Scientist: The target is a DUF424 domain-containing protein from Halobacteria: MTDDEGTDAPADAKLLLTERETEEGLLVSVCDADVLGETFEDGELSLSVTEEFYGGDSASTEAVAASLARCDTANLVGEMAVEIAIDEGFVDEANVLDIDGTRHAQLLWM

The starting nanobody is: QVQLVESGGGLVQAGGSLRLSCAASGFTLTMAFVYWYRQAPGKEREWVAAISGLTGVPRYADSVKGRFTISRDNAKNTVYLQMNSLKPEDTAVYYCNVLEPEVGPEPEEYWGQGTQVTVSA

Modelled complex:
């Protein structure tokens, strides 16, 4: 297996992306592929990264950033998903939830 | 099953203040997006404010910036709209709207019954 992103077949996805239309606008969900199907708990908080909600299409970092830039709302779970939003300036790190070894953040652009 | 109950509306003189509450039962608001809308007689419903889940990132319509503050108290499963420096044009029925994103393959949306705010000159 090669780490080269050139002419090789698409790499295995590390990020999953889903876009949904709602009355409130475009809702984007993103998770790291390796947290899909997991449940994270901290006290009374429980975050289940269900395939029903987060089991979207493989996406590049660039595609995720583009969707987040044009969404009205977003849900993000995982180190990579949340870091994209922080690096783009979409999420303040102070507003990121650390839960049971993963990270969760939400965007609201209205 | 699922219920949103707004409260805190009433009659107040211009320049006064009110605090609206939106309390949820049957589901947890902690990770939900919560919106306030209002509808004055003869007008279309308009968005006023919104807050994301957890500790919450607020957003406001230009017409209320600096006067209204949205906040959440997750322990009470309640979102508040503090309305200060009220004007007669703020008179409307105020509605709480919740977008619950993670309840299945499709997000769920809920509306409260509305609470009347009347601001007299």
């Amino acid at each position: 297996m090669t780490d080269d992103e050139g002419t090789d077949a698409p790499a295995d996805a590390k990020l999953l992306l889903t876009e949904r239309e709602t009355e409130e606008g475009l809702l984007v969900s993103v998770c790291d592929a390796d947290v899909l199907g997991e449940t994270f708990e901290d006290g009374e908080l429980s975050l289940s990264v269900t395939e029903e909600f987060y089991g979207g299409d493989s996406a590049s970092t660039e595609a995720v950033a583009a969707s987040l830039a044009r969404c009205d709302t977003a849900n993000l779970v995982g180190e990579m998903a949340v870091e994209i939003a922080i690096d783009e300036g979409f999420v303040d790190e102070a507003n990121v939830l650390d839960i049971d070894g993963t990270r969760h953040a939400q965007l609201l652009w209205m | 099953q699922v219920q949103l109950v707004e409260s805190g509306g009433g009659l107040v003189q211009a320049g006064g203040s009110l605090r609206l509450s939106c309390a949820a039962s049957g589901f947890t608001l902690t990770m939900a997006f919560v919106y306030w809308y209002r509808q004055a007689p003869g007008k279309e419903r308009e968005w006023v404010a919104a807050i994301s889940g957890l500790t919450g990132v607020p957003r406001y319509a230009d017409s209320v910036k600096g006067r209204f503050t949205i906040s959440r108290d997750n322990a009470k499963n309640t979102v508040y709209l503090q309305m200060n420096s009220l004007k007669p044009e703020d008179t409307a029925v105020y509605y709480c709207n919740v977008l619950e994103p993670e309840v299945g393959p499709e997000p769920e949306e809920y509306w409260g019954q509305g609470t009347q705010v009347t601001v007299s000159a």

Where do they meet?

Colleague: Numbering each chain sequentially, the binder's CDR1 and CDR2 lie mainly against the target strand bearing Gln106 and Leu108. CDR3 reaches target Arg20, an acidic loop containing Glu23 and Glu24, and helical Glu52 and Phe53. Every structure and binding effect here is computed, not measured.

Scientist: What does the first round, F33S/P105K/E109Y, do?

Colleague: Predicted affinity is far lower, with no reliable binding pose. In CDR1, Phe33 had covered target Thr73, Gln106 and Leu108, which little serine probably cannot do. The two CDR3 mutations may share the blame.

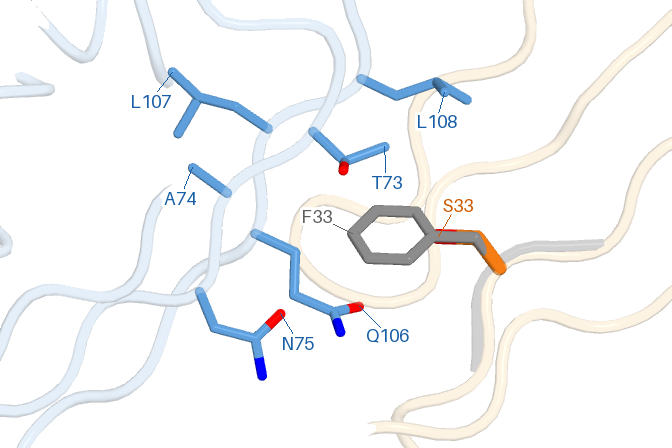
F33S is overlaid on the earlier pose near target Thr73, Gln106 and Leu108, with the old side chain gray, the new orange and the target blue. Throughout, dashed lines are the polar contacts of just the one model drawn; only those that persist from model to model count as bonds in the text.

Scientist: How about L54I/P101I?

Colleague: The pair is computed to be favorable and becomes the current lead. In CDR2, Ile54 keeps target Leu97 and trades His104 for Leu45. In CDR3, Ile101 keeps target Phe53 and adds Asn75, while binder Glu106 gains a salt bridge to target Arg20. Branched hydrocarbon may fit these surfaces better, though neither mutation is tested alone.

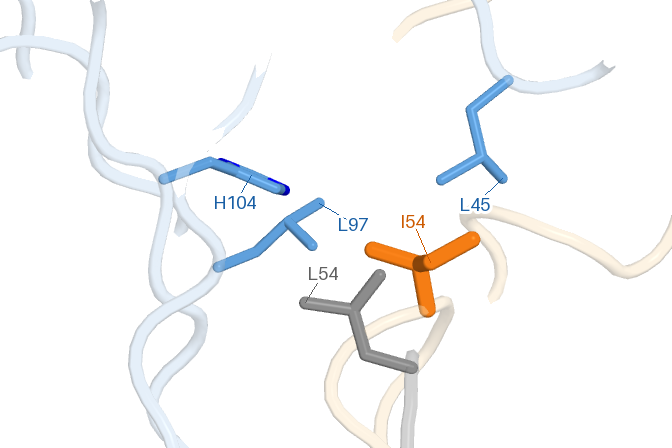
L54I is shown with target Leu45, Leu97 and His104.

Scientist: And F33Q/L99Y/P105Y?

Colleague: They are computed to be strongly unfavorable, leaving no trustworthy pose. Polar glutamine replaces the Phe33 ring, while bulky tyrosines replace CDR3's Leu99, against target Thr22, and Pro105, against target Glu52. Any could be responsible.

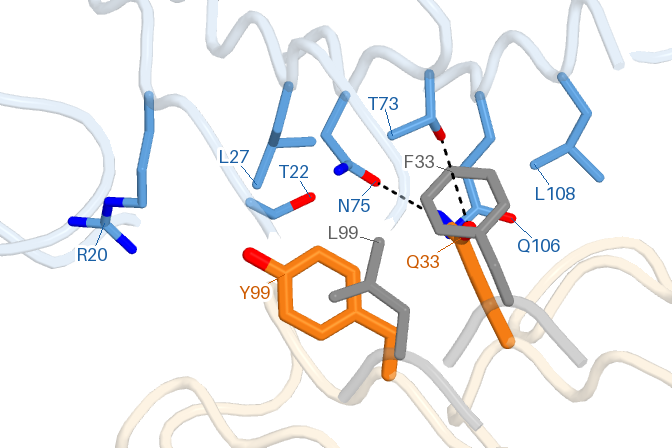
F33Q and L99Y appear with target Thr22, Thr73, Gln106 and Leu108.

Scientist: What about S52T/G104S?

Colleague: Predicted affinity is lower. CDR2's Thr52 rests against target Gln106 and Leu108, which serine only grazed. However, Ser104 loses glycine's faint touch on target Phe53, and binder Glu102 leaves target Asn75. CDR3 may prefer glycine's backbone freedom.

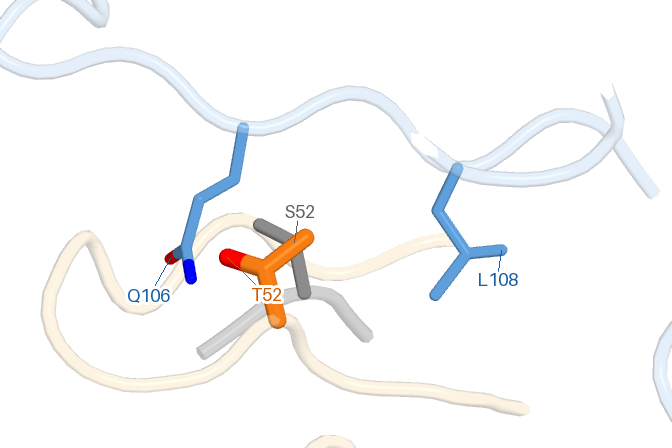
S52T is drawn beside target Gln106 and Leu108.

Scientist: What comes of G104S/P105D?

Colleague: Predicted affinity is much lower. Ser104 grazes target Phe53 as glycine did, but Asp105 loses proline's backbone hydrogen bond to target Arg20 and puts negative charge beside target Glu52. Repulsion plausibly contributes.

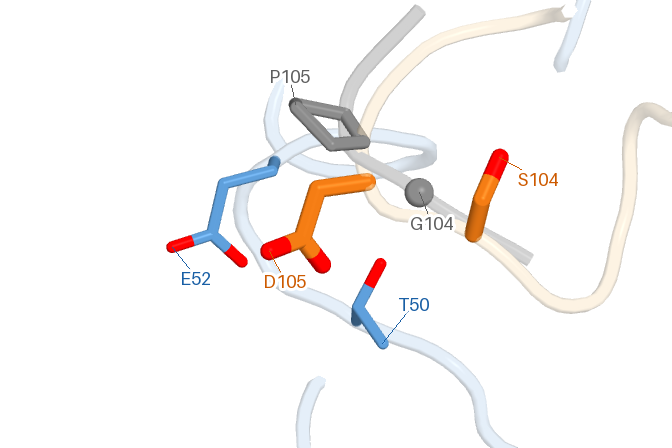
P105D and G104S are shown near target Thr50 and Glu52.

Scientist: And M31N/T55L?

Colleague: That is computed to be unfavorable. In CDR2, Leu55 gains packing on target Leu97, Ala105 and Gln106. In CDR1, though, Asn31 loses methionine's backbone hydrogen bond to target Gln106 and only skims the surface, which may outweigh the gain.

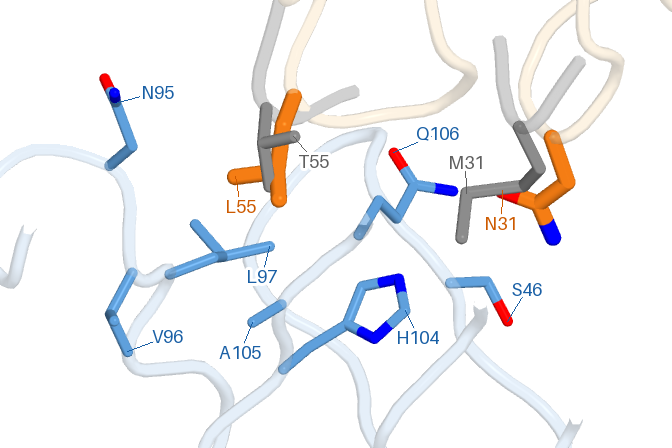
T55L and M31N appear with target Ser46, Leu97, Ala105 and Gln106.

Scientist: How does I101P/P105D fare?

Colleague: Predicted affinity is lower. Restoring Pro101 keeps target Phe53 but gives up Asn75. Asp105 again lacks the bond to target Arg20, and now hardly reaches Glu52. Both changes thin CDR3's contacts.

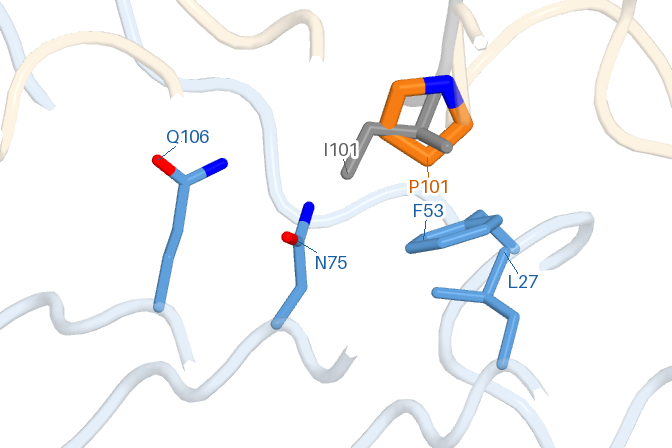
I101P is drawn with target Phe53 and Asn75.

Scientist: What about I51A/L99Y/P107L?

Colleague: The set is computed to be very unfavorable. CDR2's position 51 only brushes target Leu108 either way, and Tyr99 adds hydrogen bonds to target Thr22 and Glu24. But Leu107 trades target Arg20 for Phe53, and binder Glu106 loses its salt bridge. Proline may have held CDR3 in shape.

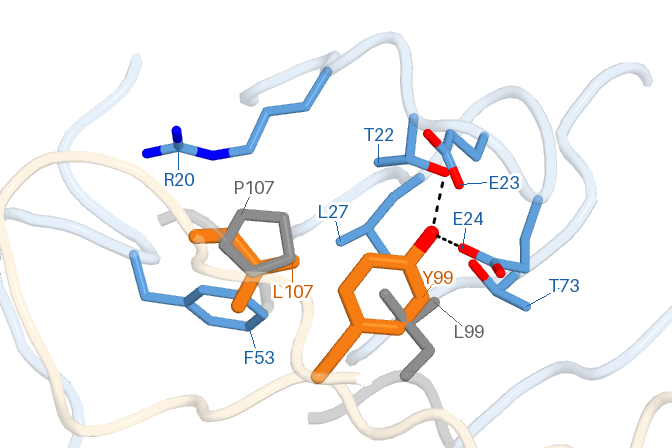
P107L and L99Y are shown with target Arg20, Thr22, Glu24 and Phe53.

Scientist: And Y35F/N97G/E106R?

Colleague: Predicted affinity is lower. CDR1's Phe35 keeps target Glu24 and Met110 but loses Leu108, and Gly97 drops a marginal touch on target Glu24. Reversing the charge at binder position 106 removes the salt bridge to target Arg20, a plausible cost.

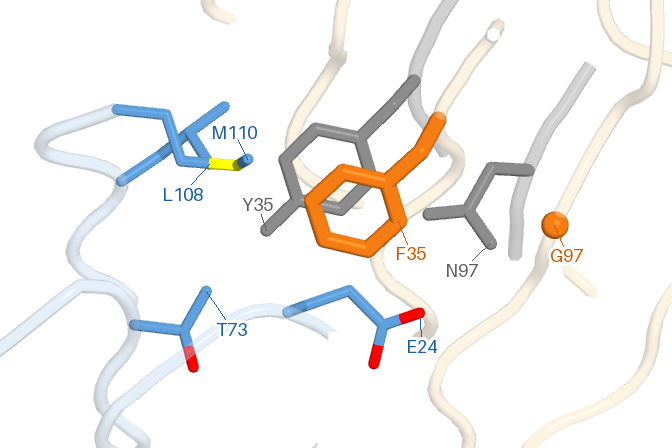
Y35F and N97G appear with target Glu24, Leu108 and Met110.

Scientist: What does A50S/P105L do?

Colleague: It is computed to be strongly unfavorable, which the local contacts don't explain. CDR2's Ser50 stays on target Leu108 and adds a hydrogen bond to Met110's backbone, while Leu105 retains proline's contacts. Elsewhere, binder Glu102 and Trp111 lose hydrogen bonds to target Tyr54 and Glu23, respectively.

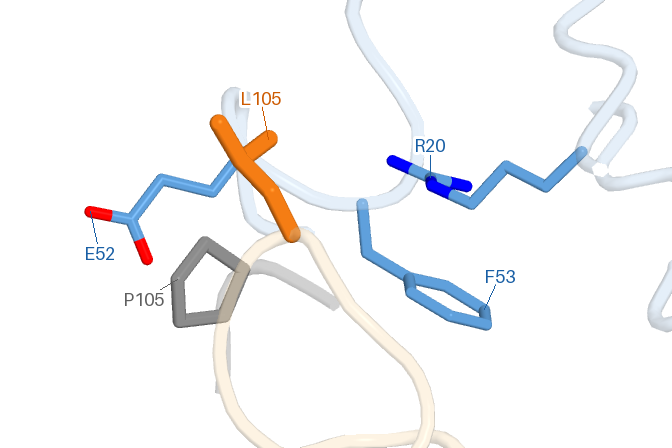
P105L is drawn near target Arg20, Glu52 and Phe53.

Scientist: How about G53F/P107K?

Colleague: Predicted affinity is far lower, and no dependable pose emerges. CDR2's Gly53 had hydrogen-bonded through its backbone to target Gln106, where a ring may not fit. Pro107 had rested on target Arg20 and Leu27, where lysine could meet repulsion.

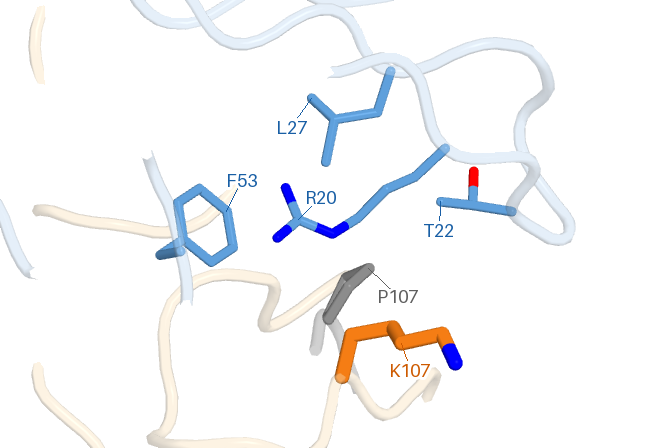
P107K is overlaid on the earlier pose near target Arg20 and Leu27.

Scientist: And M31F/S52T?

Colleague: Predicted affinity is higher, making this the current lead. Phe31 keeps the backbone bond to target Gln106 and spreads its ring over Ser46, Leu47 and His104. Thr52's extra methyl suits the surface of target Gln106 and Leu108. Since S52T lost out alongside G104S, its company seems to matter.

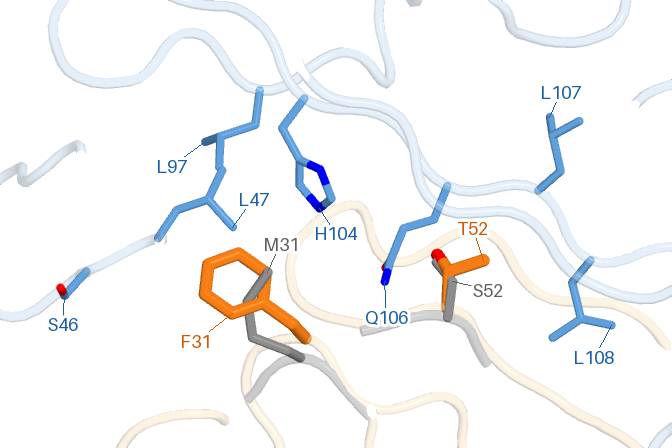
M31F and S52T are shown with target Ser46, Leu47, His104, Gln106 and Leu108.

Scientist: What comes of F31D/T52V/I101V?

Colleague: They are computed to be highly unfavorable. Both valines keep their predecessors' contacts, but Asp31 loses the ring's packing and the backbone bond to target Gln106, as binder Gly53 loses its own. A short, charged group probably suits this partly greasy patch poorly.

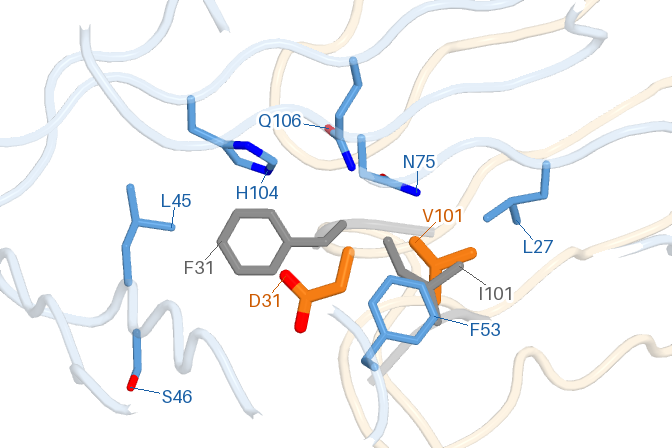
I101V and F31D appear with target Ser46, Phe53, Asn75 and Gln106.

Scientist: What about E100R/G104S?

Colleague: Predicted affinity is essentially unchanged, so the current lead stays. CDR3's position 100 has no lasting target contact with either charge, and Ser104 merely firms up a light touch on target Glu52.

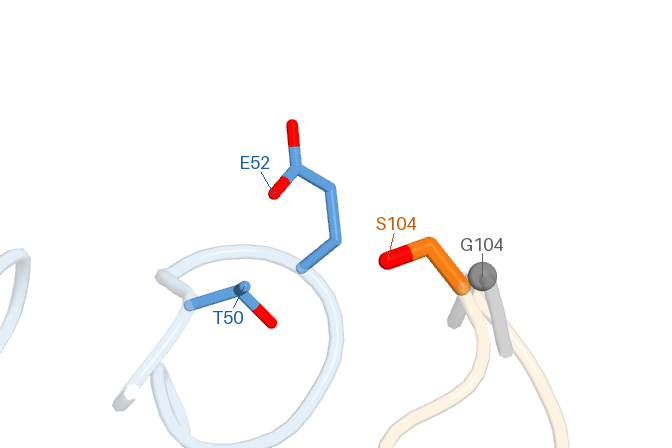
G104S is drawn near target Thr50 and Glu52.

Scientist: And V34T/G104S/E109V?

Colleague: This is computed to be about neutral. Thr34 in CDR1 and Ser104 make no steady target contact. Val109 still rests on target Glu23, giving up a hydrogen bond but removing a negative charge beside Glu23 and Glu24. Binder Pro105 loses its bond to target Arg20, perhaps cancelling any benefit.

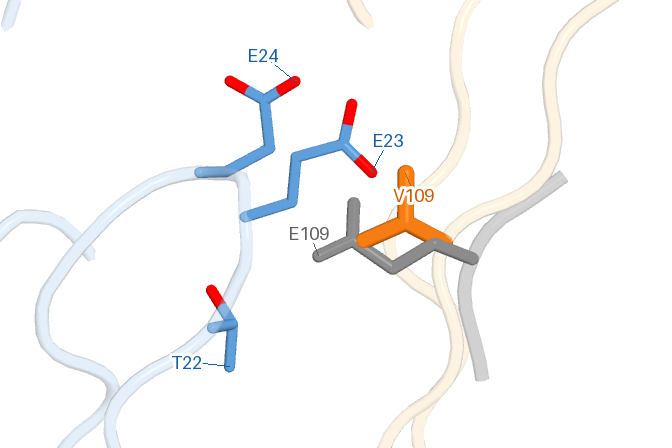
E109V is shown with target Thr22, Glu23 and Glu24.

Scientist: How does V34T/E100R/E109V fare?

Colleague: It is computed to be favorable and takes over as the current lead. Thr34 and Arg100 stay clear of the target, Val109 again removes the like charge, and binder Leu99 gains target Glu24. A less negative CDR3 may suit this acidic target. The previous round differs only in having G104S instead of E100R, so the arginine, the glycine or both seem to help.

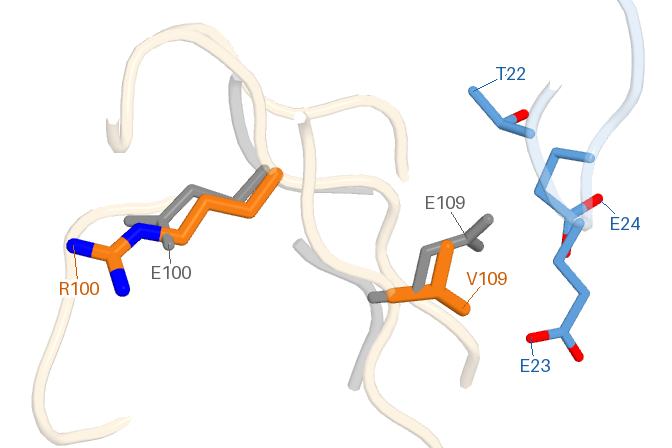
E109V and E100R appear near target Thr22, Glu23 and Glu24.

Scientist: What does F31M/P105K do?

Colleague: Predicted affinity stays about level, and neither is kept. Met31 loses target Ser46 but retains Leu47, His104 and the bond to Gln106. Lys105 leaves target Glu52 yet keeps the backbone bond to Arg20. Both seem tolerable, so P105K alone probably doesn't explain the first round.

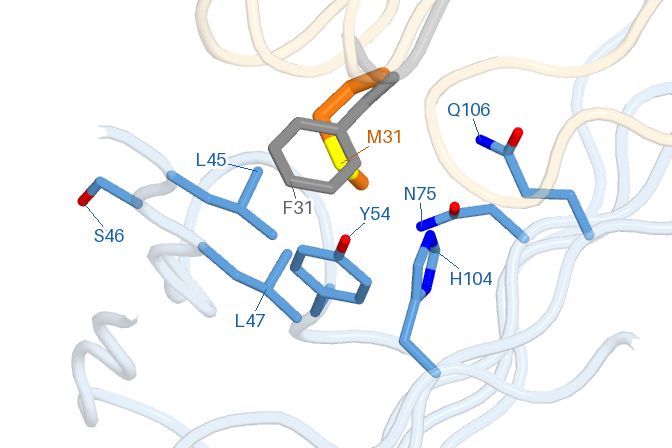
F31M is drawn with target Ser46, Leu47, His104 and Gln106.

Scientist: And F33Y/I54L/L99F?

Colleague: Predicted affinity is lower, although all three gain contacts. Tyr33 hydrogen-bonds to target Ala74 and Asn75, Leu54 settles on target Leu45 and Leu97, and Phe99 adds target Leu27 and Thr73. Binder Tyr35 and Tyr37 both lose target Glu24, so the added bulk may displace its neighbors.

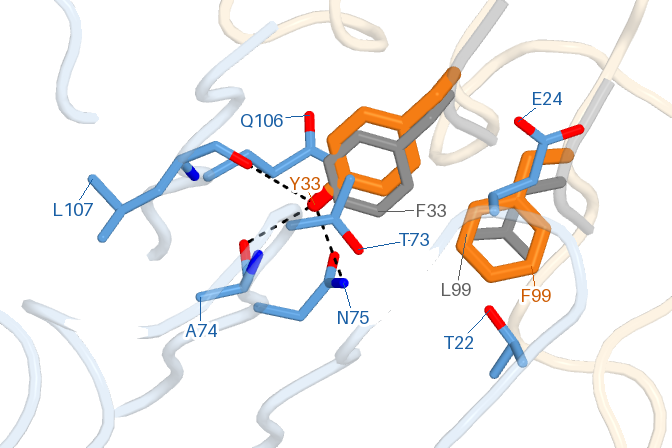
F33Y and L99F are shown with target Glu24, Thr73, Ala74 and Asn75.

Scientist: What about F31Y/T52S?

Colleague: The pair is computed to be sharply unfavorable. Tyr31 gains a hydrogen bond to target Ser46's backbone but loses His104. Ser52 swaps packing on target Gln106 and Leu108 for a hydrogen bond to Gln106, and binder Gly53 loses its bond there. The new polar contacts apparently don't repay those losses.

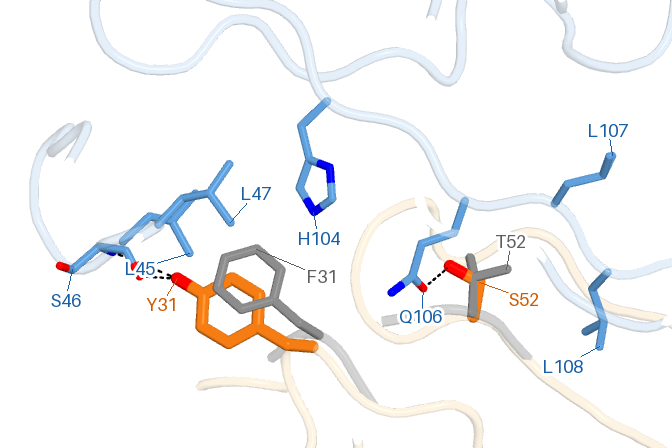
F31Y and T52S appear with target Ser46, His104, Gln106 and Leu108.

Scientist: Which design comes out best overall?

Colleague: The one carrying M31F/V34T/S52T/L54I/E100R/P101I/E109V, with a confidently modelled interface and far higher predicted affinity than the start: QVQLVESGGGLVQAGGSLRLSCAASGFTLTFAFTYWYRQAPGKEREWVAAITGITGVPRYADSVKGRFTISRDNAKNTVYLQMNSLKPEDTAVYYCNVLRIEVGPEPEVYWGQGTQVTVSA

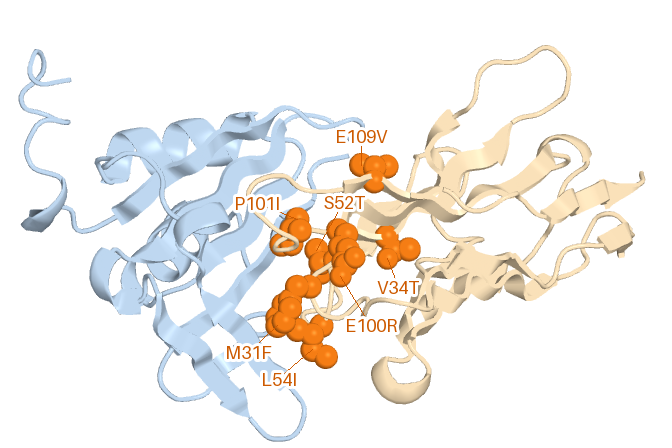
The final complex shows the target in pale blue, the binder in pale orange and the changed side chains as orange spheres.

Scientist: So what does this target want from a binder?

Colleague: The predictions favor close, largely nonpolar packing around target Gln106 and Leu108: binder Phe or Met at 31, Phe33, Ala50 and Thr52, with Gly53 and residue 31 bonding to Gln106 through their backbones. Binder Tyr35 and framework Tyr37 hold target Glu24, while Trp47 covers target Met110.

In CDR3, they favor Leu99 against target Thr22 and Glu24, Ile101 against target Phe53 and Asn75, and Pro105, Glu106 and Pro107 around target Arg20. Uncharged Val109 suits the acidic loop, and Arg100 may help without touching it.

Because mutations come in groups, the warnings are tentative. The predictions disfavor polar replacements at binder positions 31 and 33, bulk at 53, aromatics at 99, aspartate at 105, positive charge at 106 and losing Pro107. Extra hydrogen bonds are no assurance of higher predicted affinity when established contacts give way.